# Reading a minibinder interface on a MerR family regulator

The surface covered by this binder was a long, mostly helical stretch of a MerR family transcriptional regulator from Kribbella. It ran from a patch rich in arginine, past a series of acidic side chains, to a histidine and another arginine at the far end. The binder was an 85-residue helical miniprotein.

Target sequence, possibly a single domain of the protein: MLEVNERGISIAEAAERTGVSVHTLRYYERAGLVVTTVDRTAGGRRRYRQIDLDWIKICTRFRATGMPIRTIRQYAELVTAGRGNEKDRLELLETHRAEILTQLAQLTDSLELIDHKIDVYRGRMQAGDADQLWAPRE

Starting binder: GAEVDRIERELATLDRIRQRYLAQLDGLLELVERDPGNAPRYYAQYRAVARLHKGTAARMVALYAELRGANRRWWASPEYKAREF

Folding the sequences together gives this model.
Amino acid sequence: MLEVNERGISIAEAAERTGVSVHTLRYYERAGLVVTTVDRTAGGRRRYRQIDLDWIKICTRFRATGMPIRTIRQYAELVTAGRGNEKDRLELLETHRAEILTQLAQLTDSLELIDHKIDVYRGRMQAGDADQLWAPRE
Amino acid sequence: GAEVDRIERELATLDRIRQRYLAQLDGLLELVERDPGNAPRYYAQYRAVARLHKGTAARMVALYAELRGANRRWWASPEYKAREF
Repeated sequence: MLEVNERGISIAEAAERTGVSVHTLRYYERAGLVVTTVDRTAGGRRRYRQIDLDWIKICTRFRATGMPIRTIRQYAELVTAGRGNEKDRLELLETHRAEILTQLAQLTDSLELIDHKIDVYRGRMQAGDADQLWAPRE
Repeated sequence: GAEVDRIERELATLDRIRQRYLAQLDGLLELVERDPGNAPRYYAQYRAVARLHKGTAARMVALYAELRGANRRWWASPEYKAREF
């Protein structure tokens, strides 16, 4: 199977290789989430090169982290603008990292409560006194 | 208990502050889009607000670590165990 780097591939083939739907690829274009000018045929069809596929995968990964679409769009704009703005790119990433860390702490607190409740029931059932936990009257 | 309640109130306050910073950060990126000629100014402001947001987020993470200990002490207390369900 030939590499995609020079001629590009159709949107249907790009969807297949990246694992995202054609609908999602069109959304990425409309939302400004592309970092390069994707070539077009005389009929206006997009031609996806390897660099476009690499970016689609990264963009999809960013979305999966919960990164806001506007943040991803501005990151793509900074990359498209070329060298010299790496401090701005870093700040976008560091800001989202702080959000992820906060969310992780929140989820960890939730998990600890659930683990505590599970331990209560497991311990009571092993000791044979689970029916001593509070319950409403019948 | 009272220790857990105090920490949870502090977290709620910090969460509101964090959300305000997030709104400001998003608004600055919107300004970059609408007024790109001033983008360097907006990104400078973004960095300043991001510093405050990172400080708030870090304090919340630390408070969640304190909450972990506070919860464990509360769950071990006779008061809690008397009404455990």

All structures here were computed, and so was every verdict on whether binding rose, fell or held; nothing was measured. In each step, a script changed the working design, meaning the best one so far, and the variant was compared with it. Changes always refer to binder residues.

## Step 1: L25M

L25, in the binder's first helix, only grazed the target's T95. The change was predicted to weaken binding. Methionine made fuller contact with T95, but the binder's L29 lost touch with the target's T71. The longer side chain may have gained its contact at a neighbor's expense.

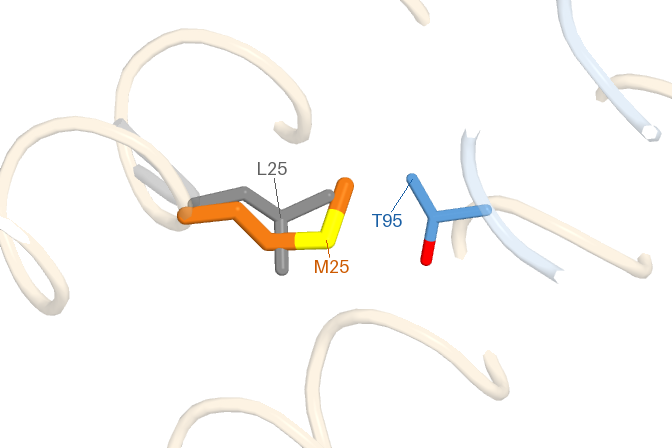
L25M beside the target's T95, with the old side chain in gray, the new one in orange and target residues in blue. In every panel, a dashed line is a polar contact in that particular model; the text follows the consensus of the predictions, so the two can differ.

## Step 2: E33L

E33, in helix 1, formed salt bridges with the target's R70 and R73 and a hydrogen bond with its Q74. The predicted effect was strongly negative. The variant could not be placed on the target with confidence, so its contacts were unknown. Leucine probably offered this polar patch nothing to replace the lost interactions.

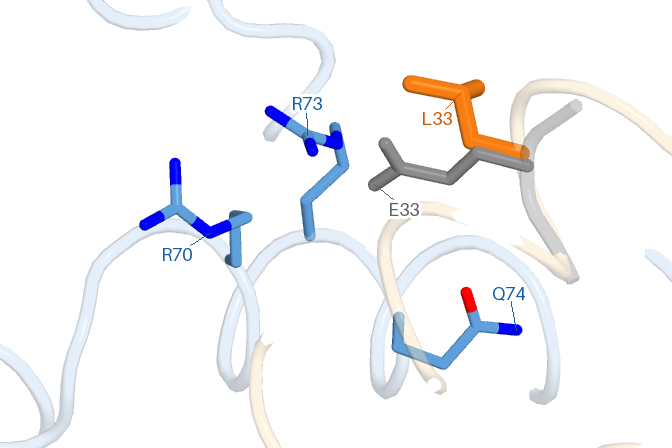
E33L with the target's R70, R73 and Q74.

## Step 3: L29K + A57K

L29, in helix 1, nestled among the target's R70, T71, Q74 and L92, while A57, in helix 2, lay against its A98. Together the changes were predicted to weaken binding greatly, and no reliable binding arrangement emerged. Lysine at 29 would bring positive charge near the target's R70, and at 57 it would need more room than alanine. Either could have been responsible.

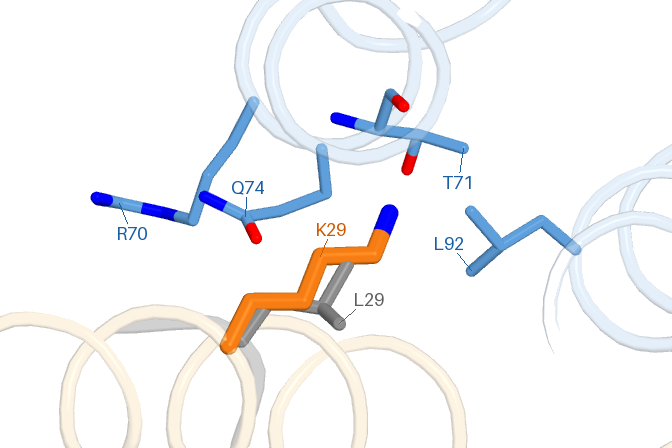
L29K, laid onto the earlier design's pose, with the target's R70, T71, Q74 and L92.

## Step 4: D26S + Y64F

D26, in helix 1, made a salt bridge with the target's R70, and Y64, in helix 2, rested on its A105, Q106 and D109. The predicted effect was negative. Phenylalanine kept the tyrosine's partners, whereas serine offered R70 only a hydrogen bond, and the binder's E33 stopped packing against that arginine. The lost charge pair seemed the likelier cause, though neither change was tested alone.

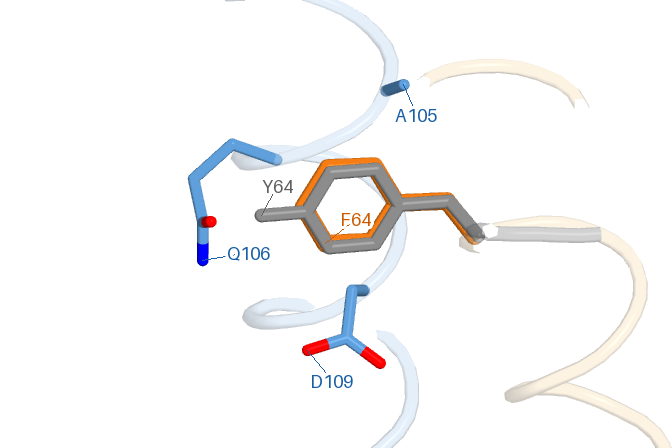
Y64F with the target's A105, Q106 and D109.

## Step 5: Y43L

In helix 2, Y43 hydrogen-bonded to the target's Q74 and leaned on its L78 and D88. Binding was predicted to weaken. Leucine reached only D88, and the binder's E33 also lost its hydrogen bond to Q74. The smaller side chain apparently could not span the space that the aromatic ring had filled.

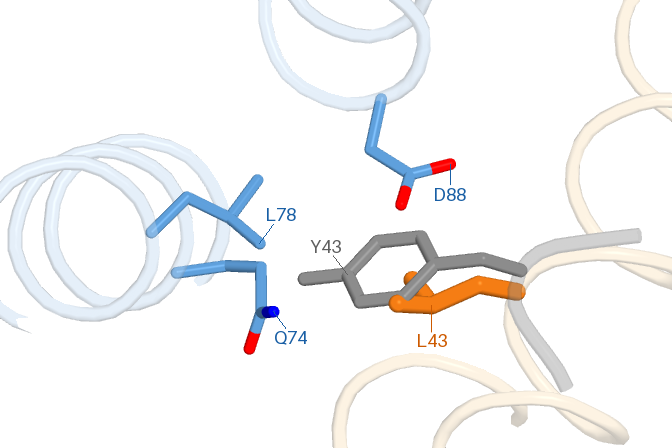
Y43L with the target's Q74, L78 and D88.

## Step 6: E10Q + H53F

E10, in helix 1, had no lasting contact with the target. H53, in helix 2, touched the target's A98 and E99 and hydrogen-bonded to the latter. The pair was predicted to strengthen binding, and both changes entered the working design.

Q10 stayed clear of the interface. F53 gave up the hydrogen bond but covered the target's T95 as well as A98 and E99, while the binder's L22 lost contact with E99. A larger, less polar ring plausibly suited the methyl groups of threonine and alanine, although a contribution from E10Q could not be excluded.

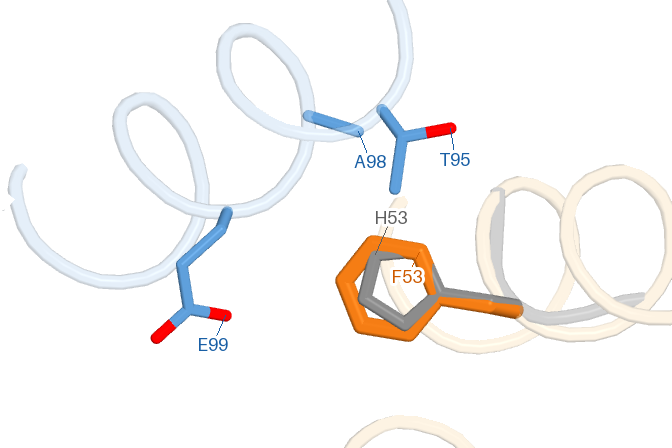
H53F with the target's T95, A98 and E99.

## Step 7: N71R

In the working design, N71 of helix 2 made only marginal contact with the target's D109. Here the predicted effect was positive, and the change was kept. Arginine formed a salt bridge with D109, so its extra reach and complementary charge were the likely source of the gain.

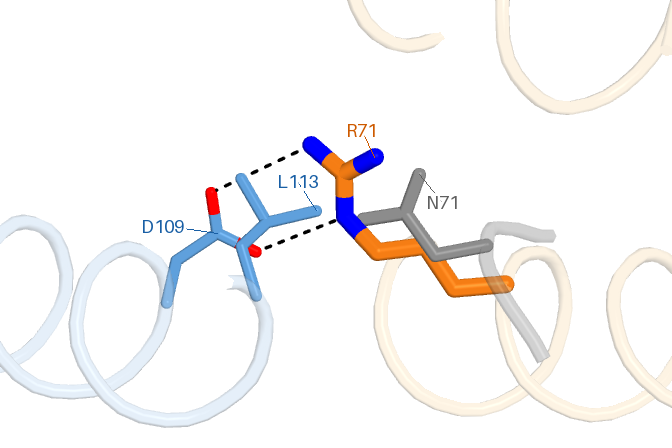
N71R with the target's D109 and L113.

## Step 8: M60S + R68H

Both positions lay in helix 2, with M60 against the target's T102 and R68 in a salt bridge with its E112. These changes were predicted to weaken binding. Serine hardly reached T102, and histidine kept contact with E112 through a hydrogen bond in place of the charge pair. The binder's R72 lost its own salt bridge to E112. Reduced packing and poorer charge matching may both have counted, despite small contact gains elsewhere.

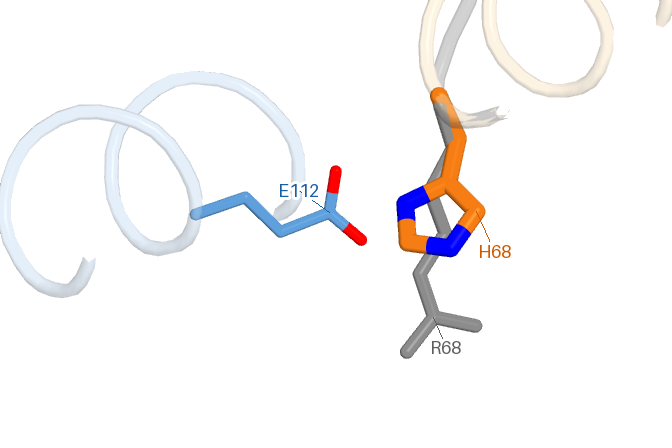
R68H with the target's E112.

## Step 9: A57K + L67I

In helix 2, A57 now only brushed the target's A98 and T102, as L67 did its D109. A large negative effect was predicted. Lysine pressed against A98 and T102, isoleucine remained peripheral, and the binder's Y46 and K54 gained contacts, so the contacts alone did not explain the drop. Crowding at 57 was possible, as was the poorer fit of a beta-branched isoleucine in a helix.

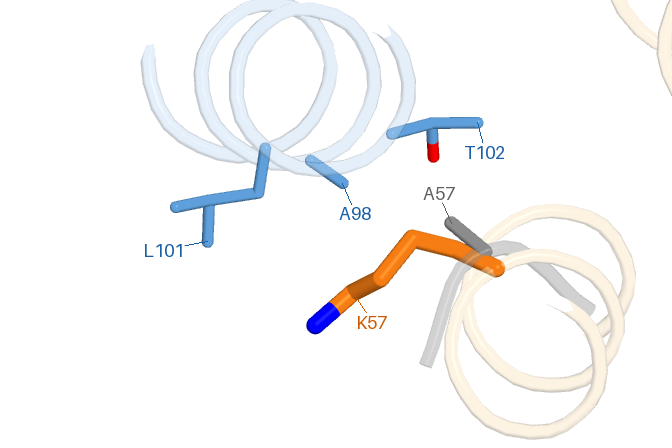
A57K with the target's A98, L101 and T102.

## Step 10: E33W + E84D

E33 paired with the target's R70 and R73 and hydrogen-bonded to its Q74. E84, in the binder's terminal loop, touched the target's V120 and formed a salt bridge with its R124. The predicted effect was about neutral, and the working design stayed as it was.

Tryptophan lay against the target's R73 and E77, while the binder's E30 took up salt bridges to R70 and R73. The shorter D84 made only glancing contacts. Broad packing and a stand-in acid may explain why E33 could be replaced here but not by leucine.

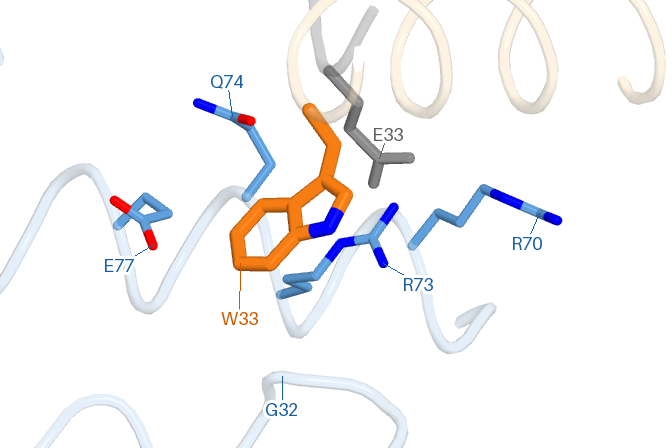
E33W with the target's R70, R73, Q74 and E77.

## Step 11: G69P + F85P

G69, in helix 2, had no regular partner on the target, and the terminal F85 made a backbone hydrogen bond to the target's K117. The prolines were predicted to strengthen binding, and both were carried forward.

P69 remained off the interface. The backbone of P85 bonded to the target's R124, the binder's E84 lost its salt bridge to that residue, and A57 settled against the target's A98. These shifts gave no clear explanation. Proline restricts the backbone and might have favored a useful shape, but neither change could be credited alone.

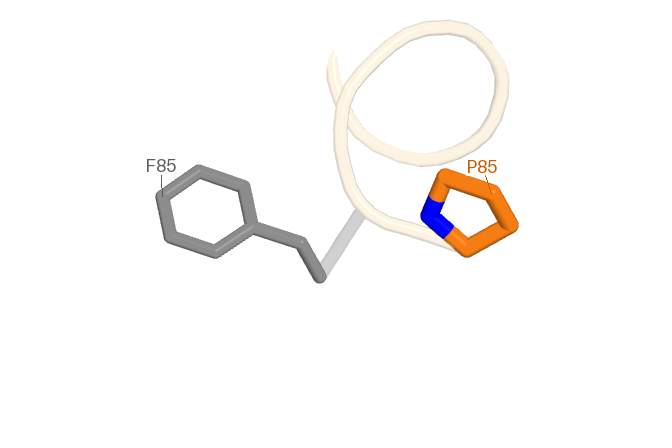
F85P, with the old binder laid onto the new pose and no target residue close enough to be drawn.

## Step 12: Y46Q + R47Q

In helix 2, Y46 covered the target's E91 and L92, while R47 lay along its K87 and E91 and formed a salt bridge with its D88. The predicted effect was negative. The glutamines scarcely reached L92 and D88, and the binder's L29, E33 and Y43 each lost a contact too. Removing a ring and a charge together probably loosened this whole region.

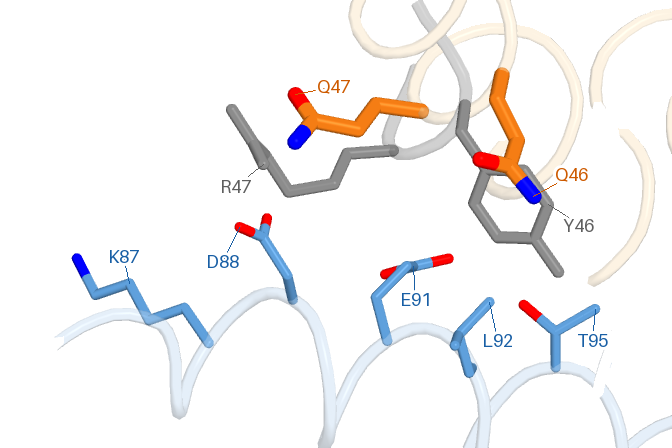
Y46Q + R47Q with the target's K87, D88, E91, L92 and T95.

## Step 13: D15Y + E30D

In helix 1, D15 skimmed the target's Q106 and E30 rested against its R70. This combination was predicted to weaken binding. Tyrosine added no substantial contact, while D30 stayed against R70 and even gained a salt bridge to it. The contacts did not account for the result.

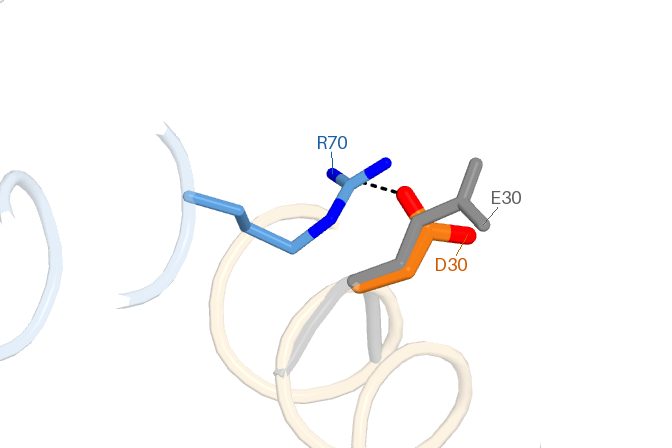
E30D with the target's R70.

## Step 14: Y43F + L67R

Y43 bonded to the target's Q74 and contacted its L78 and D88, while L67 sat at the fringe of its D109. Predicted binding was essentially unchanged, and neither change was adopted. Phenylalanine lost the hydrogen bond but held both packing partners, and R67 formed a salt bridge with D109. Alongside Y43L, this suggested that the ring mattered more than the hydroxyl, though the new salt bridge could have masked a loss.

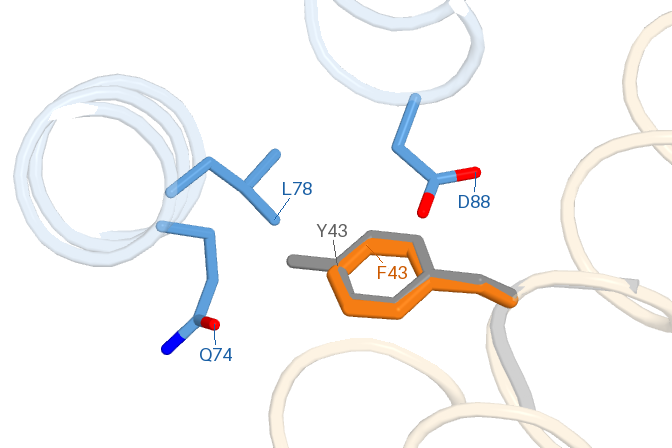
Y43F with the target's Q74, L78 and D88.

## Step 15: D26G + R47M

D26 and R47 formed salt bridges with the target's R70 and D88, respectively. Replacing both was predicted to weaken binding sharply. Glycine left R70 almost untouched, while methionine lay along the target's K87, D88 and E91 without pairing charges. Losing both salt bridges was a likely cause, and glycine may also have destabilized helix 1.

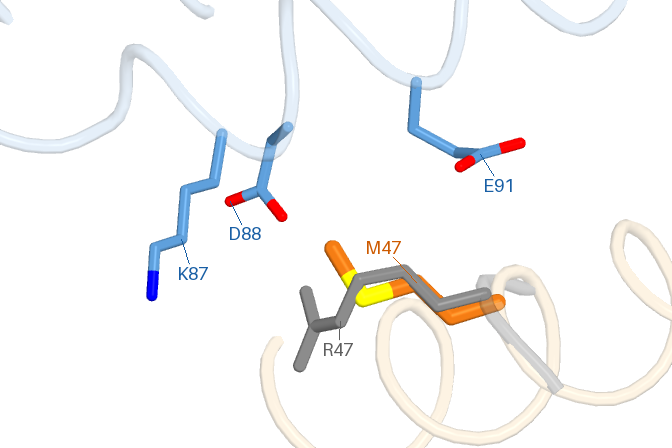
R47M with the target's K87, D88 and E91.

## Step 16: A57L

A57 sat directly against the target's A98. The predicted effect of leucine was negative. It reached the target's T102 as well, but the binder's R18 stopped packing against T102, and F53 lost A98 and E99. A larger residue seemed to displace its neighbors, which would also fit the results of both A57K variants.

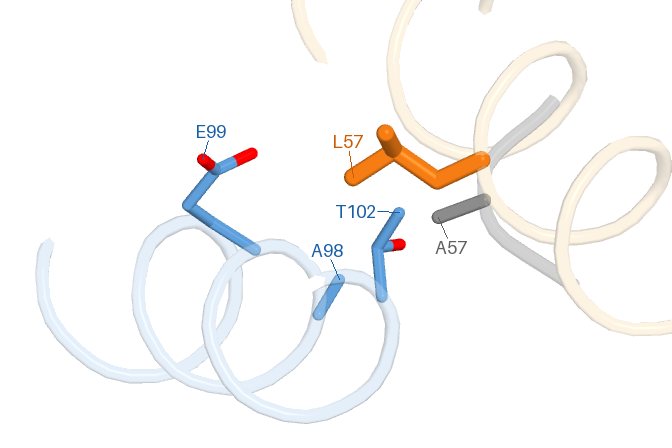
A57L with the target's A98, E99 and T102.

## Step 17: F53Y

F53 covered the target's T95, A98 and E99. Tyrosine was predicted to leave binding about the same, so phenylalanine stayed. Y53 kept those contacts and hydrogen-bonded to the side chain and backbone of E99, while the binder's K54 and A57 lost contact with A98. Those losses, or the cost of stripping water from the hydroxyl, may have offset the new bonds.

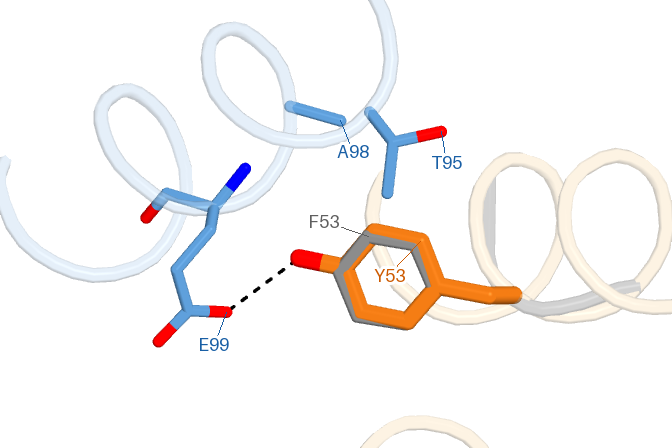
F53Y with the target's T95, A98 and E99.

## What this target wants from a binder

The best design carried E10Q + H53F + G69P + N71R + F85P. It was predicted to bind far more strongly than the start, with a confidently modelled interface.

Final binder: GAEVDRIERQLATLDRIRQRYLAQLDGLLELVERDPGNAPRYYAQYRAVARLFKGTAARMVALYAELRPARRRWWASPEYKAREP

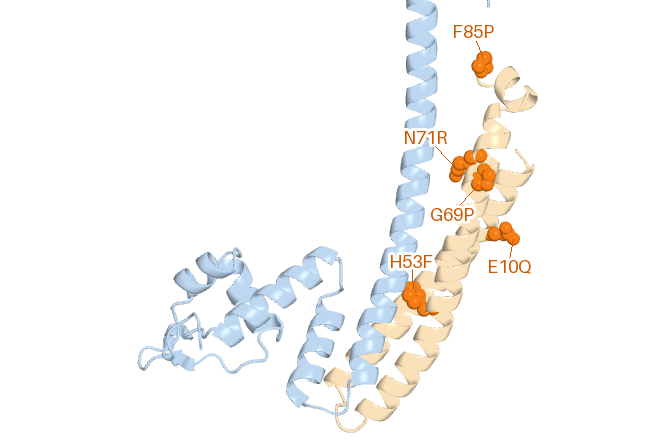
The whole final complex, with the target in pale blue, the binder in pale orange and side chains that differ from the start as orange spheres.

The predictions favored matching charge along the surface. Binder acids D26 and E33 faced the target's R70 and R73, while binder arginines at 47, 68 and 71 met the target's D88, E112 and D109. N71R was the only gain traced to a single change. The evidence for 26, 47 and 68 came from paired changes, and 33 tolerated tryptophan in a variant where a neighboring acid took over.

Between the charges, the predictions favored close packing by the binder: leucine at 29, aromatic rings at 43, 46 and 53, methionine at 60 and a small alanine at 57. Support for 29, 46 and 60 was again indirect. The binder's R18, K54, Y64, R72, W75 and Y80 also contributed contacts, but their importance was never isolated.

The predictions argued against bulk at 57, methionine at 25, leucine at 33 or 43, and removing salt bridges without compensation. An added contact was no guarantee of better predicted binding, especially when neighboring residues lost theirs.